# Substitutions in a minibinder against a predicted acetyltransferase

The target is a predicted acetyltransferase from the Terrabacteria group, possibly one domain of a larger protein.

Target sequence: MSVKLIRPTQHYAKQVMKYKEEMLANGDRLDGCASLEDVDSFEEWIDFENRLKKKFGEGYVPSEVFLCVRTEDDKVVGIIDYRHPLSPFLLQYGGNIGYSILPSERKKGYAGEMLKLLLPICKEYGDDRVLVCCERDNEASRRTIVKNGGVLENEIKDDIGLGECGTIQRYWIDITA

The starting binder has 63 residues and two helices: MRREERREIIKIVREALYKVLDELERIEDDDDDDDDDSEALFQHKMAELFILYDILSVFSSLS

In silico complex, binder last:
């Protein structure tokens, strides 16, 4: 099944809010969703992002959110975001990229394809490598990152409580081409 | 940290971020205050915005 990355539009609003509902019902975090968990509507989500972008200068991407859409049926199967440049907090704990996959669409290879499609976009924004972080016990995410060329730099203690396992793995993906 | 404590921290940070955005937009709409005190306030609020957003973005950044 082929997928593409697109920016959120009103056409996908209902799917995005259903994505949020399915994720929360499954007990999942909405990683890579740019605070979608904390808004009550698609319009609020988009408005917050737009207000932020207006304040950040040229060359800063506080949050660039993409929907991963399956082309055959126009279904949102994942959400991925990109942040550039790395702040001290992002460099230490969070990285450039976060993502999630709709629970009903997992284990179909979409996470790997979604990340692969984002890398050229990161290059266009001026990155030569990107940092992607996951919890140590998140084998699915680790495999996705490594499949896309991620190389483990180190592990750190999760002193600020980002996840639940207590250890974060930091991977670099080289995107020079 | 427990999931519920993390969500409460995120909520507090996000609410603070909205307040800073509101203040920045108010300052920008009032161009009559184009003195040194207004510029200092604007830069202070921009610094607050960057810090608050950095914290918020880290808490949603894992994969």
């Amino acid at each position: 099944m082929s997928v593409k990355l697109i920016r959120p539009t009103q056409h996908y609003a209902k799917q995005v809010m259903k994505y949020k509902e399915e994720m929360l019902a499954n007990g999942d975090r909405l990683d890579g969703c740019a605070s979608l968990e904390d808004v009550d509507s698609f319009e609020e989500w988009i408005d917050f992002e737009n207000r932020l972008k207006k304040k950040f200068g040229e060359g800063y991407v506080p949050s660039e959110v993409f929907l991963c859409v399956r082309t055959e049926d126009d279904k949102v199967v994942g959400i991925i975001d990109y942040r550039h440049p790395l702040s001290p907090f992002l460099l230490q704990y969070g990285g450039n990229i976060g993502y999630s996959i709709l629970p009903s669409e997992r284990k179909k290879g979409y996470a790997g394809e979604m990340l692969k499609l984002l890398l050229p976009i990161c290059k266009e924004y001026g990155d030569d490598r990107v940092l992607v972080c996951c919890e140590r016990d998140n084998e699915a995410s680790r495999r996705t990152i490594v499949k896309n060329g991620g190389v483990l730099e180190n592990e750190i203690k999760d002193d600020i409580g980002l996840g639940e396992c207590g250890t974060i793995q930091r991977y670099w993906i080289d995107i020079t081409a | 940290m427990r999931r519920e404590e993390r969500r409460e921290i995120i909520k507090i940070v996000r609410e603070a971020l909205y307040k800073v955005l509101d203040e920045l937009e108010r300052i920008e709409d009032d161009d009559d205050d184009d003195d040194d005190d207004s510029e200092a306030l604007f830069q202070h609020k921009m610094a607050e915005l960057f810090i608050l957003y950095d914290i918020l973005s880290v808490f949603s950044s894992l994969s």

The site includes a target helix bearing F48, R51 and K55, an acidic loop around D38, a hydrophobic patch around F89, and strands carrying I97, Y99 and C133. All structures and effects on binding described here are computed, and none is measured.

## Step 1: D54→F + S60→Y

This pair is predicted to bind worse and is dropped. Binder F54 still touches target F89 but cannot keep aspartate's hydrogen bond to S87. Binder Y60 reaches target A34, S35 and D38 while losing a backbone bond to G32. Either loss could outweigh the added packing.

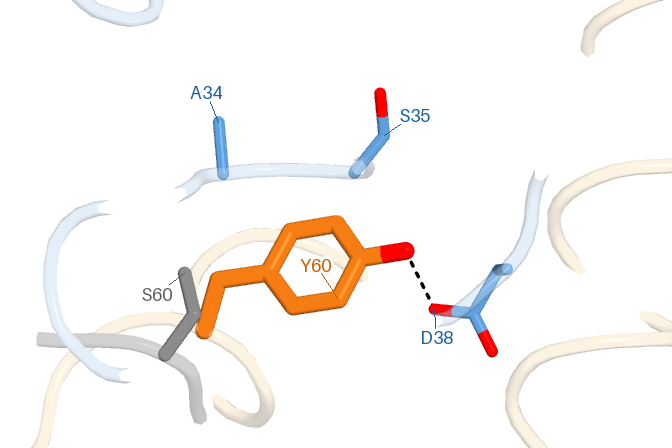
S60→Y beside target A34, S35 and D38, with the old side chain gray, the new one orange and target residues blue. In every panel, a dashed line is a polar contact in that particular model; the description keeps to bonds found in a majority of the models.

## Step 2: L24→V

The substitution is predicted to be tolerated, without a gain, so the parent (the best design so far) stays. Both side chains lie against target K55, suggesting that a smaller aliphatic group suffices.

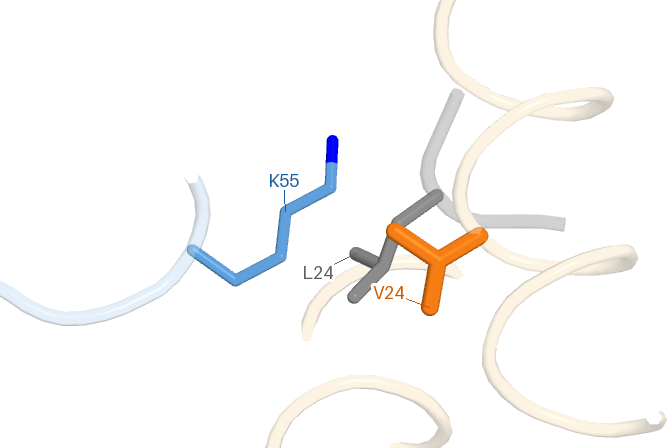
L24→V beside target K55.

## Step 3: Y53→L

Leucine is inferior by the score and is not kept. Binder Y53 rests on target L52, F56 and P62 and hydrogen-bonds to the P62 backbone. A leucine side chain cannot form such a bond, but this variant has no reliably modelled pose, so the explanation is tentative.

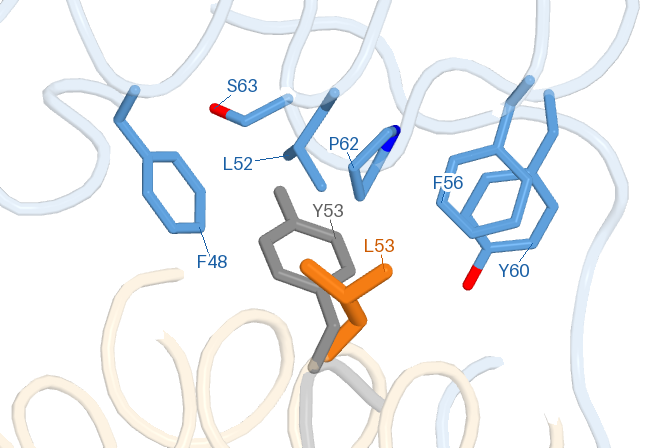
Y53→L with target F48, L52, F56, Y60, P62 and S63.

## Step 4: R14→L + S63→N

The pair gives a predicted gain and becomes the parent. Binder L14 trades a salt bridge with target E44 for packing against F48. At the binder's C-terminus, N63 keeps serine's bonds to the target backbone at I97 and C133, adds others at Y99 and E135, and loses those to N138 and S141. The amide plausibly suits this exposed backbone, though neither substitution is tested alone.

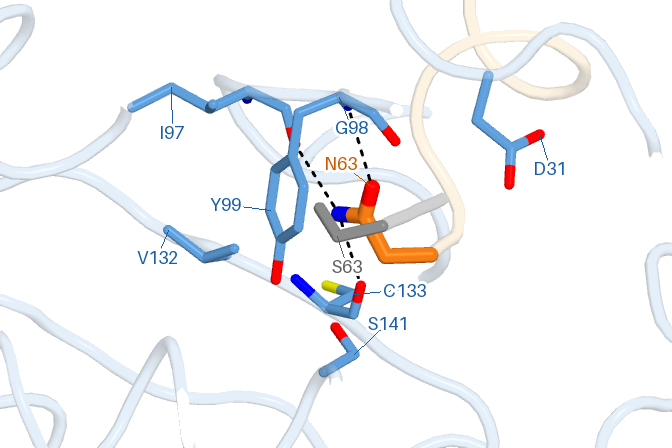
S63→N among target residues including I97, Y99 and C133.

## Step 5: K11→H

Histidine is predicted to be advantageous and is carried forward. In the binder's first helix, K11 only grazes target D38, whereas H11 lies against it and forms a hydrogen bond. The compact ring probably positions a donor better than flexible lysine does.

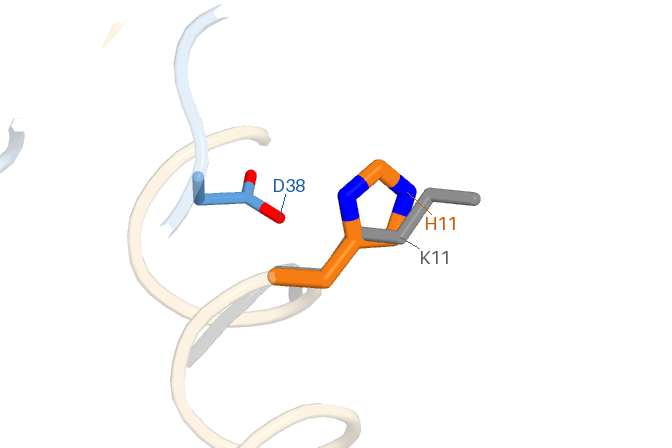
K11→H beside target D38.

## Step 6: L14→R + Y53→N

This combination is superior by the score and becomes the parent. The restored binder R14 forms salt bridges with target D38 and E44 while touching F48. Binder N53 loses target L52 but retains F56, P62 and the P62 backbone bond. That bond may explain why asparagine is accommodated where leucine is not, although the gain cannot be assigned to either substitution.

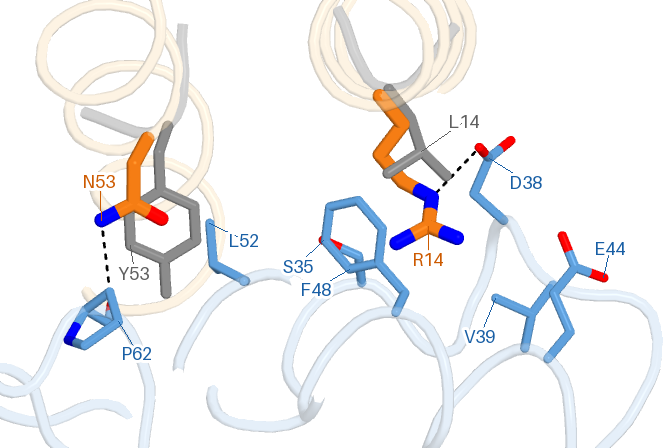
L14→R and Y53→N with target residues including D38, E44, F48 and P62.

## Step 7: R3→N + I10→V

The pair is level with the parent by the score and is not adopted. Binder N3 keeps the bond to the target G27 backbone but gives up R29 packing and the E164 salt bridge, which therefore seem dispensable. Binder V10, like isoleucine, only skims the target's acidic loop.

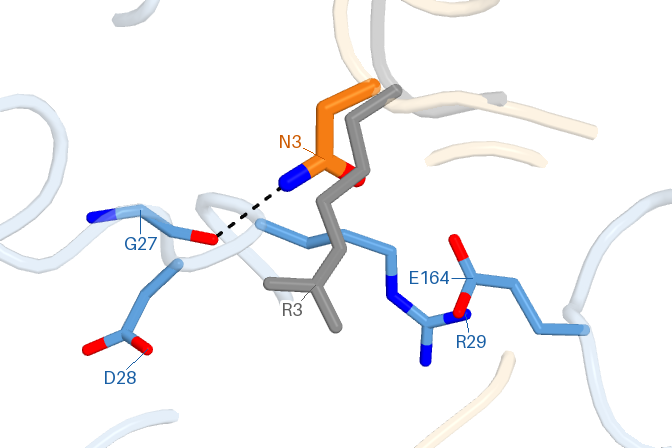
R3→N near target G27, D28, R29 and E164.

## Step 8: I10→V + M46→F

The result is a large predicted loss, and the parent stays. Binder V10 now touches target D38, while binder position 46 shifts from target K55 to F56 and Y60. Since V10 is tolerated in step 7, suspicion falls on the rigid phenylalanine, which may alter how the second helix sits.

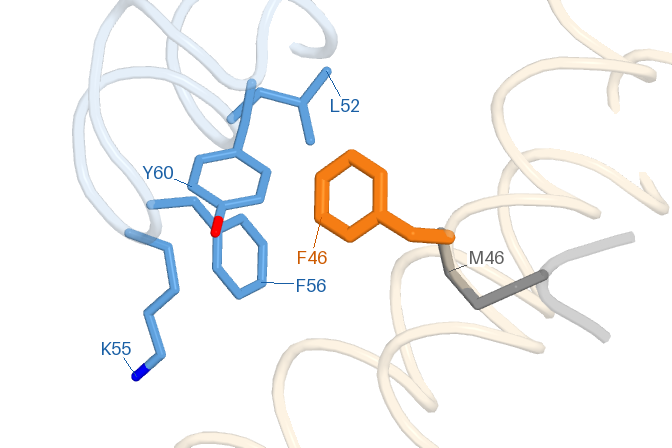
M46→F with target L52, K55, F56 and Y60.

## Step 9: R3→N + L24→M

This variant is predicted to bind about as well as the parent, which is retained. Binder N3 again holds only the target G27 backbone. Binder M24 meets target K55 as leucine and valine do, suggesting that side-chain shape matters little here.

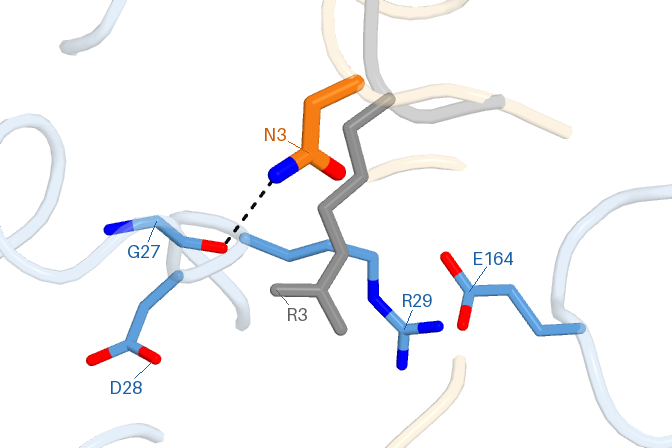
R3→N beside target G27, D28, R29 and E164.

## Step 10: E28→S

Serine is predicted to be tolerated but does not displace the parent. The binder's salt bridge to target K55 becomes a hydrogen bond, so a neutral polar partner appears sufficient.

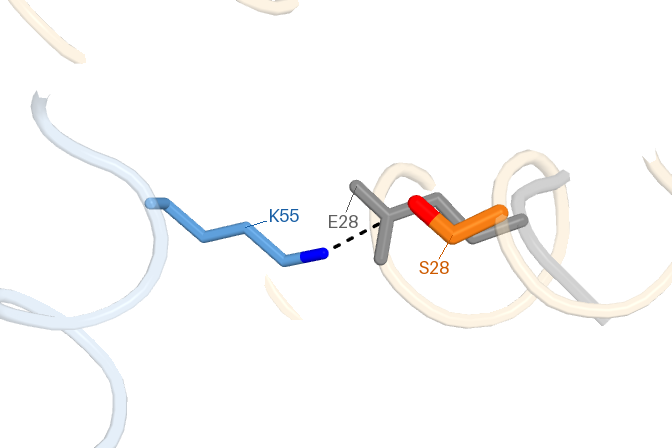
E28→S beside target K55.

## Step 11: D22→E

Predicted binding is essentially unchanged, and the parent stays. Binder D22 forms a salt bridge with target R51, which the longer E22 scarcely contacts. Binder E25 also pairs with that arginine and may cover the loss.

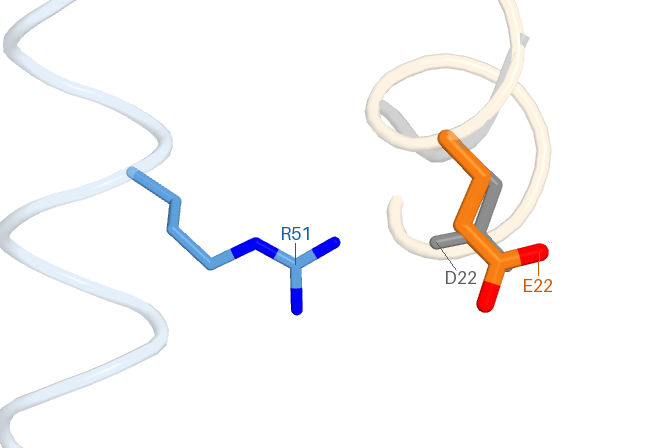
D22→E beside target R51.

## Step 12: I10→K + L62→N

The pair is predicted to be severely damaging and is discarded. Binder K10 gains a salt bridge to target E37. Binder N62 keeps target R29 and L162 but loses leucine's packing against C133, C134, E135 and I168. A polar amide in this largely hydrophobic niche is a plausible cause, though the lysine may contribute.

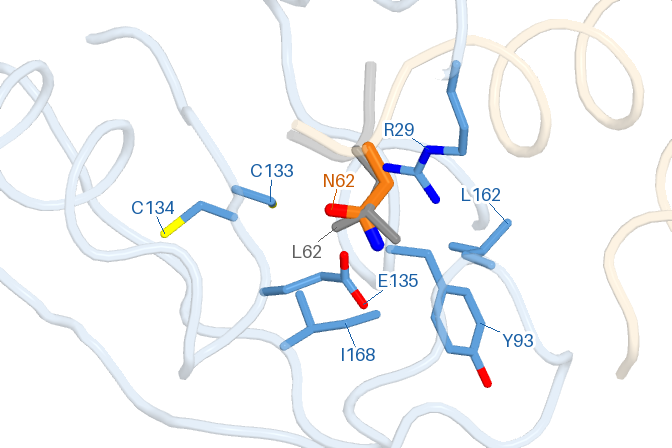
L62→N among target residues including C133, C134, L162 and I168.

## Step 13: E25→Y + N63→Q

By the model, this variant is far less likely to bind, and it is dropped. Binder Y25 replaces the salt bridge to target R51 with a bond to its backbone and packing against K55. Binder Q63 loses asparagine's network with target I97, Y99, C133 and E135, making only a backbone bond to N138. Glutamine may be too long, but its effect is not isolated.

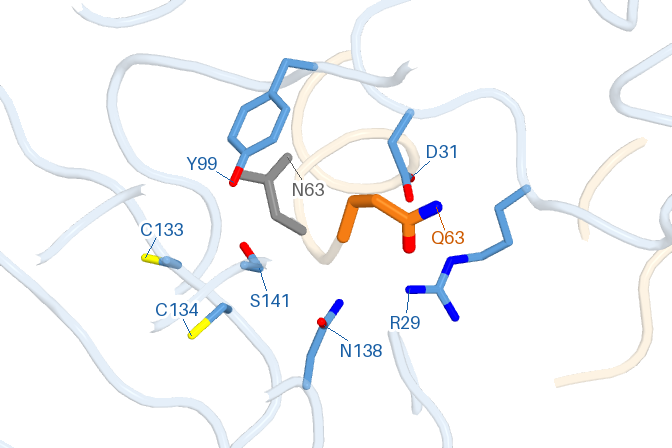
N63→Q with target residues including Y99, C133 and N138.

## Step 14: L17→Y + F50→L

The pair is far inferior by the score, so the parent stands. Binder Y17 keeps target F48 and adds L52. Binder L50 loses phenylalanine's contact with target F56 and hardly reaches target Y60. Lost aromatic packing, extra bulk at binder position 17, or both may be responsible.

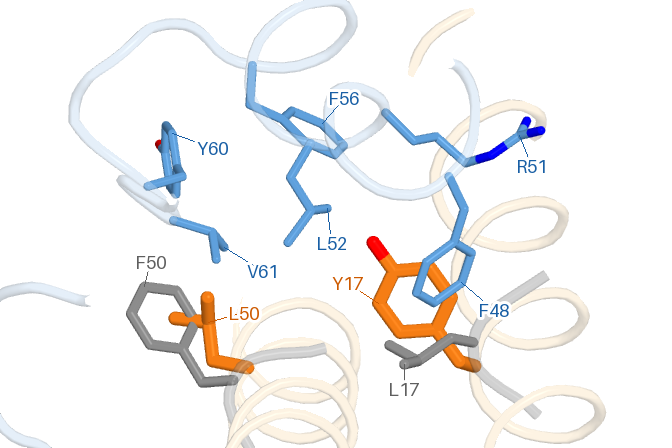
L17→Y and F50→L with target residues including F48, L52, F56 and Y60.

## Step 15: V58→K

Lysine is predicted to bind far worse and is rejected. Binder V58, in the second helix, nestles among target F89, L90, Y93 and L162, whereas K58 retains only F89. This hydrophobic patch probably cannot accommodate a long, charged side chain. Binder M1 also loses its bonds to target G161 and G163.

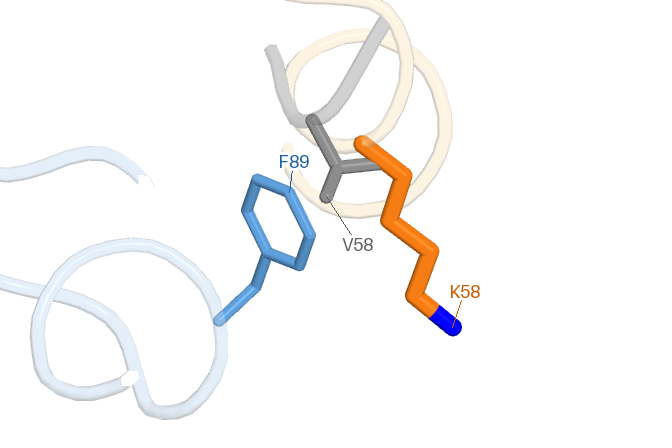
V58→K beside target F89, with the old binder laid onto the new pose.

## Step 16: R3→N + S61→A

The pair is neutral by the score and is not carried forward. Binder N3 behaves as before. Binder A61 still sits against target R83 and G94 without serine's hydrogen bond to the G94 backbone, so the hydroxyl appears optional.

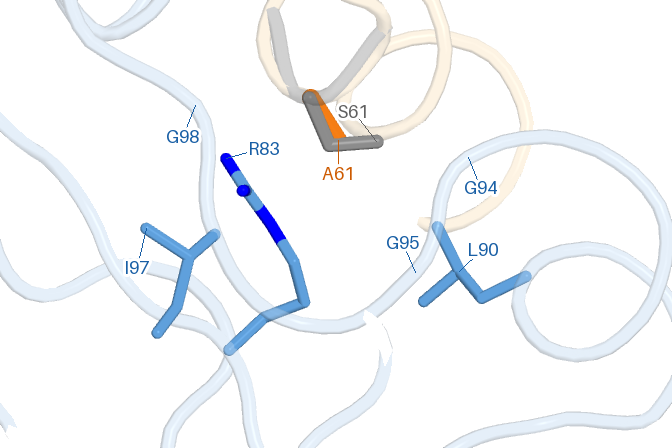
S61→A among target residues including R83, L90 and G94.

## The resulting design

The best design is the parent from step 6: MRREERREIIHIVREALYKVLDELERIEDDDDDDDDDSEALFQHKMAELFILNDILSVFSSLN

It carries K11→H + Y53→N + S63→N and is predicted to bind far better than the start, with a confidently modelled interface.

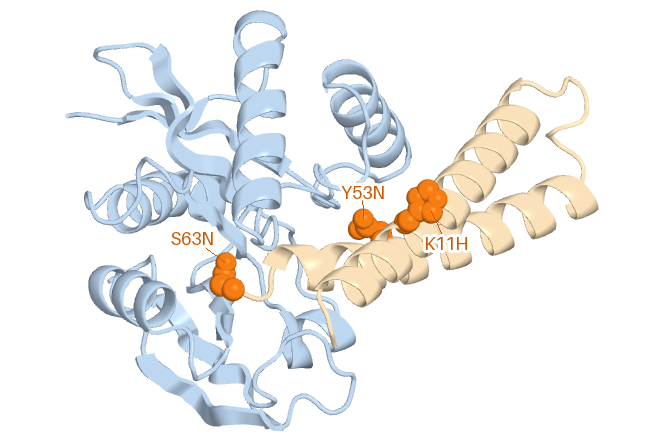
The final complex, with the target pale blue, the binder pale orange and side chains that differ from the start as orange spheres.

## What this target wants from a binder

The predictions favor hydrophobic side chains at binder positions 58 and 62: valine on the target's F89 patch and leucine against target C133 and I168. They also favor keeping binder F50 against target F56 and Y60, and binder L17 on target F48. Of these positions, only 58 is tested alone.

The favored polar contacts are binder H11 and R14 facing the target's acidic D38 and E44 region, and asparagines at binder positions 53 and 63 bonding to exposed target backbone. Binder positions 3, 22, 24, 28 and 61 accept the alternatives tried.

The predictions argue against lysine at binder position 58 and leucine at 53. Paired substitutions also cast doubt on a polar residue at 62, a longer one at 63, a smaller one at 50, and aromatic rings at 17, 25, 46, 54 and 60.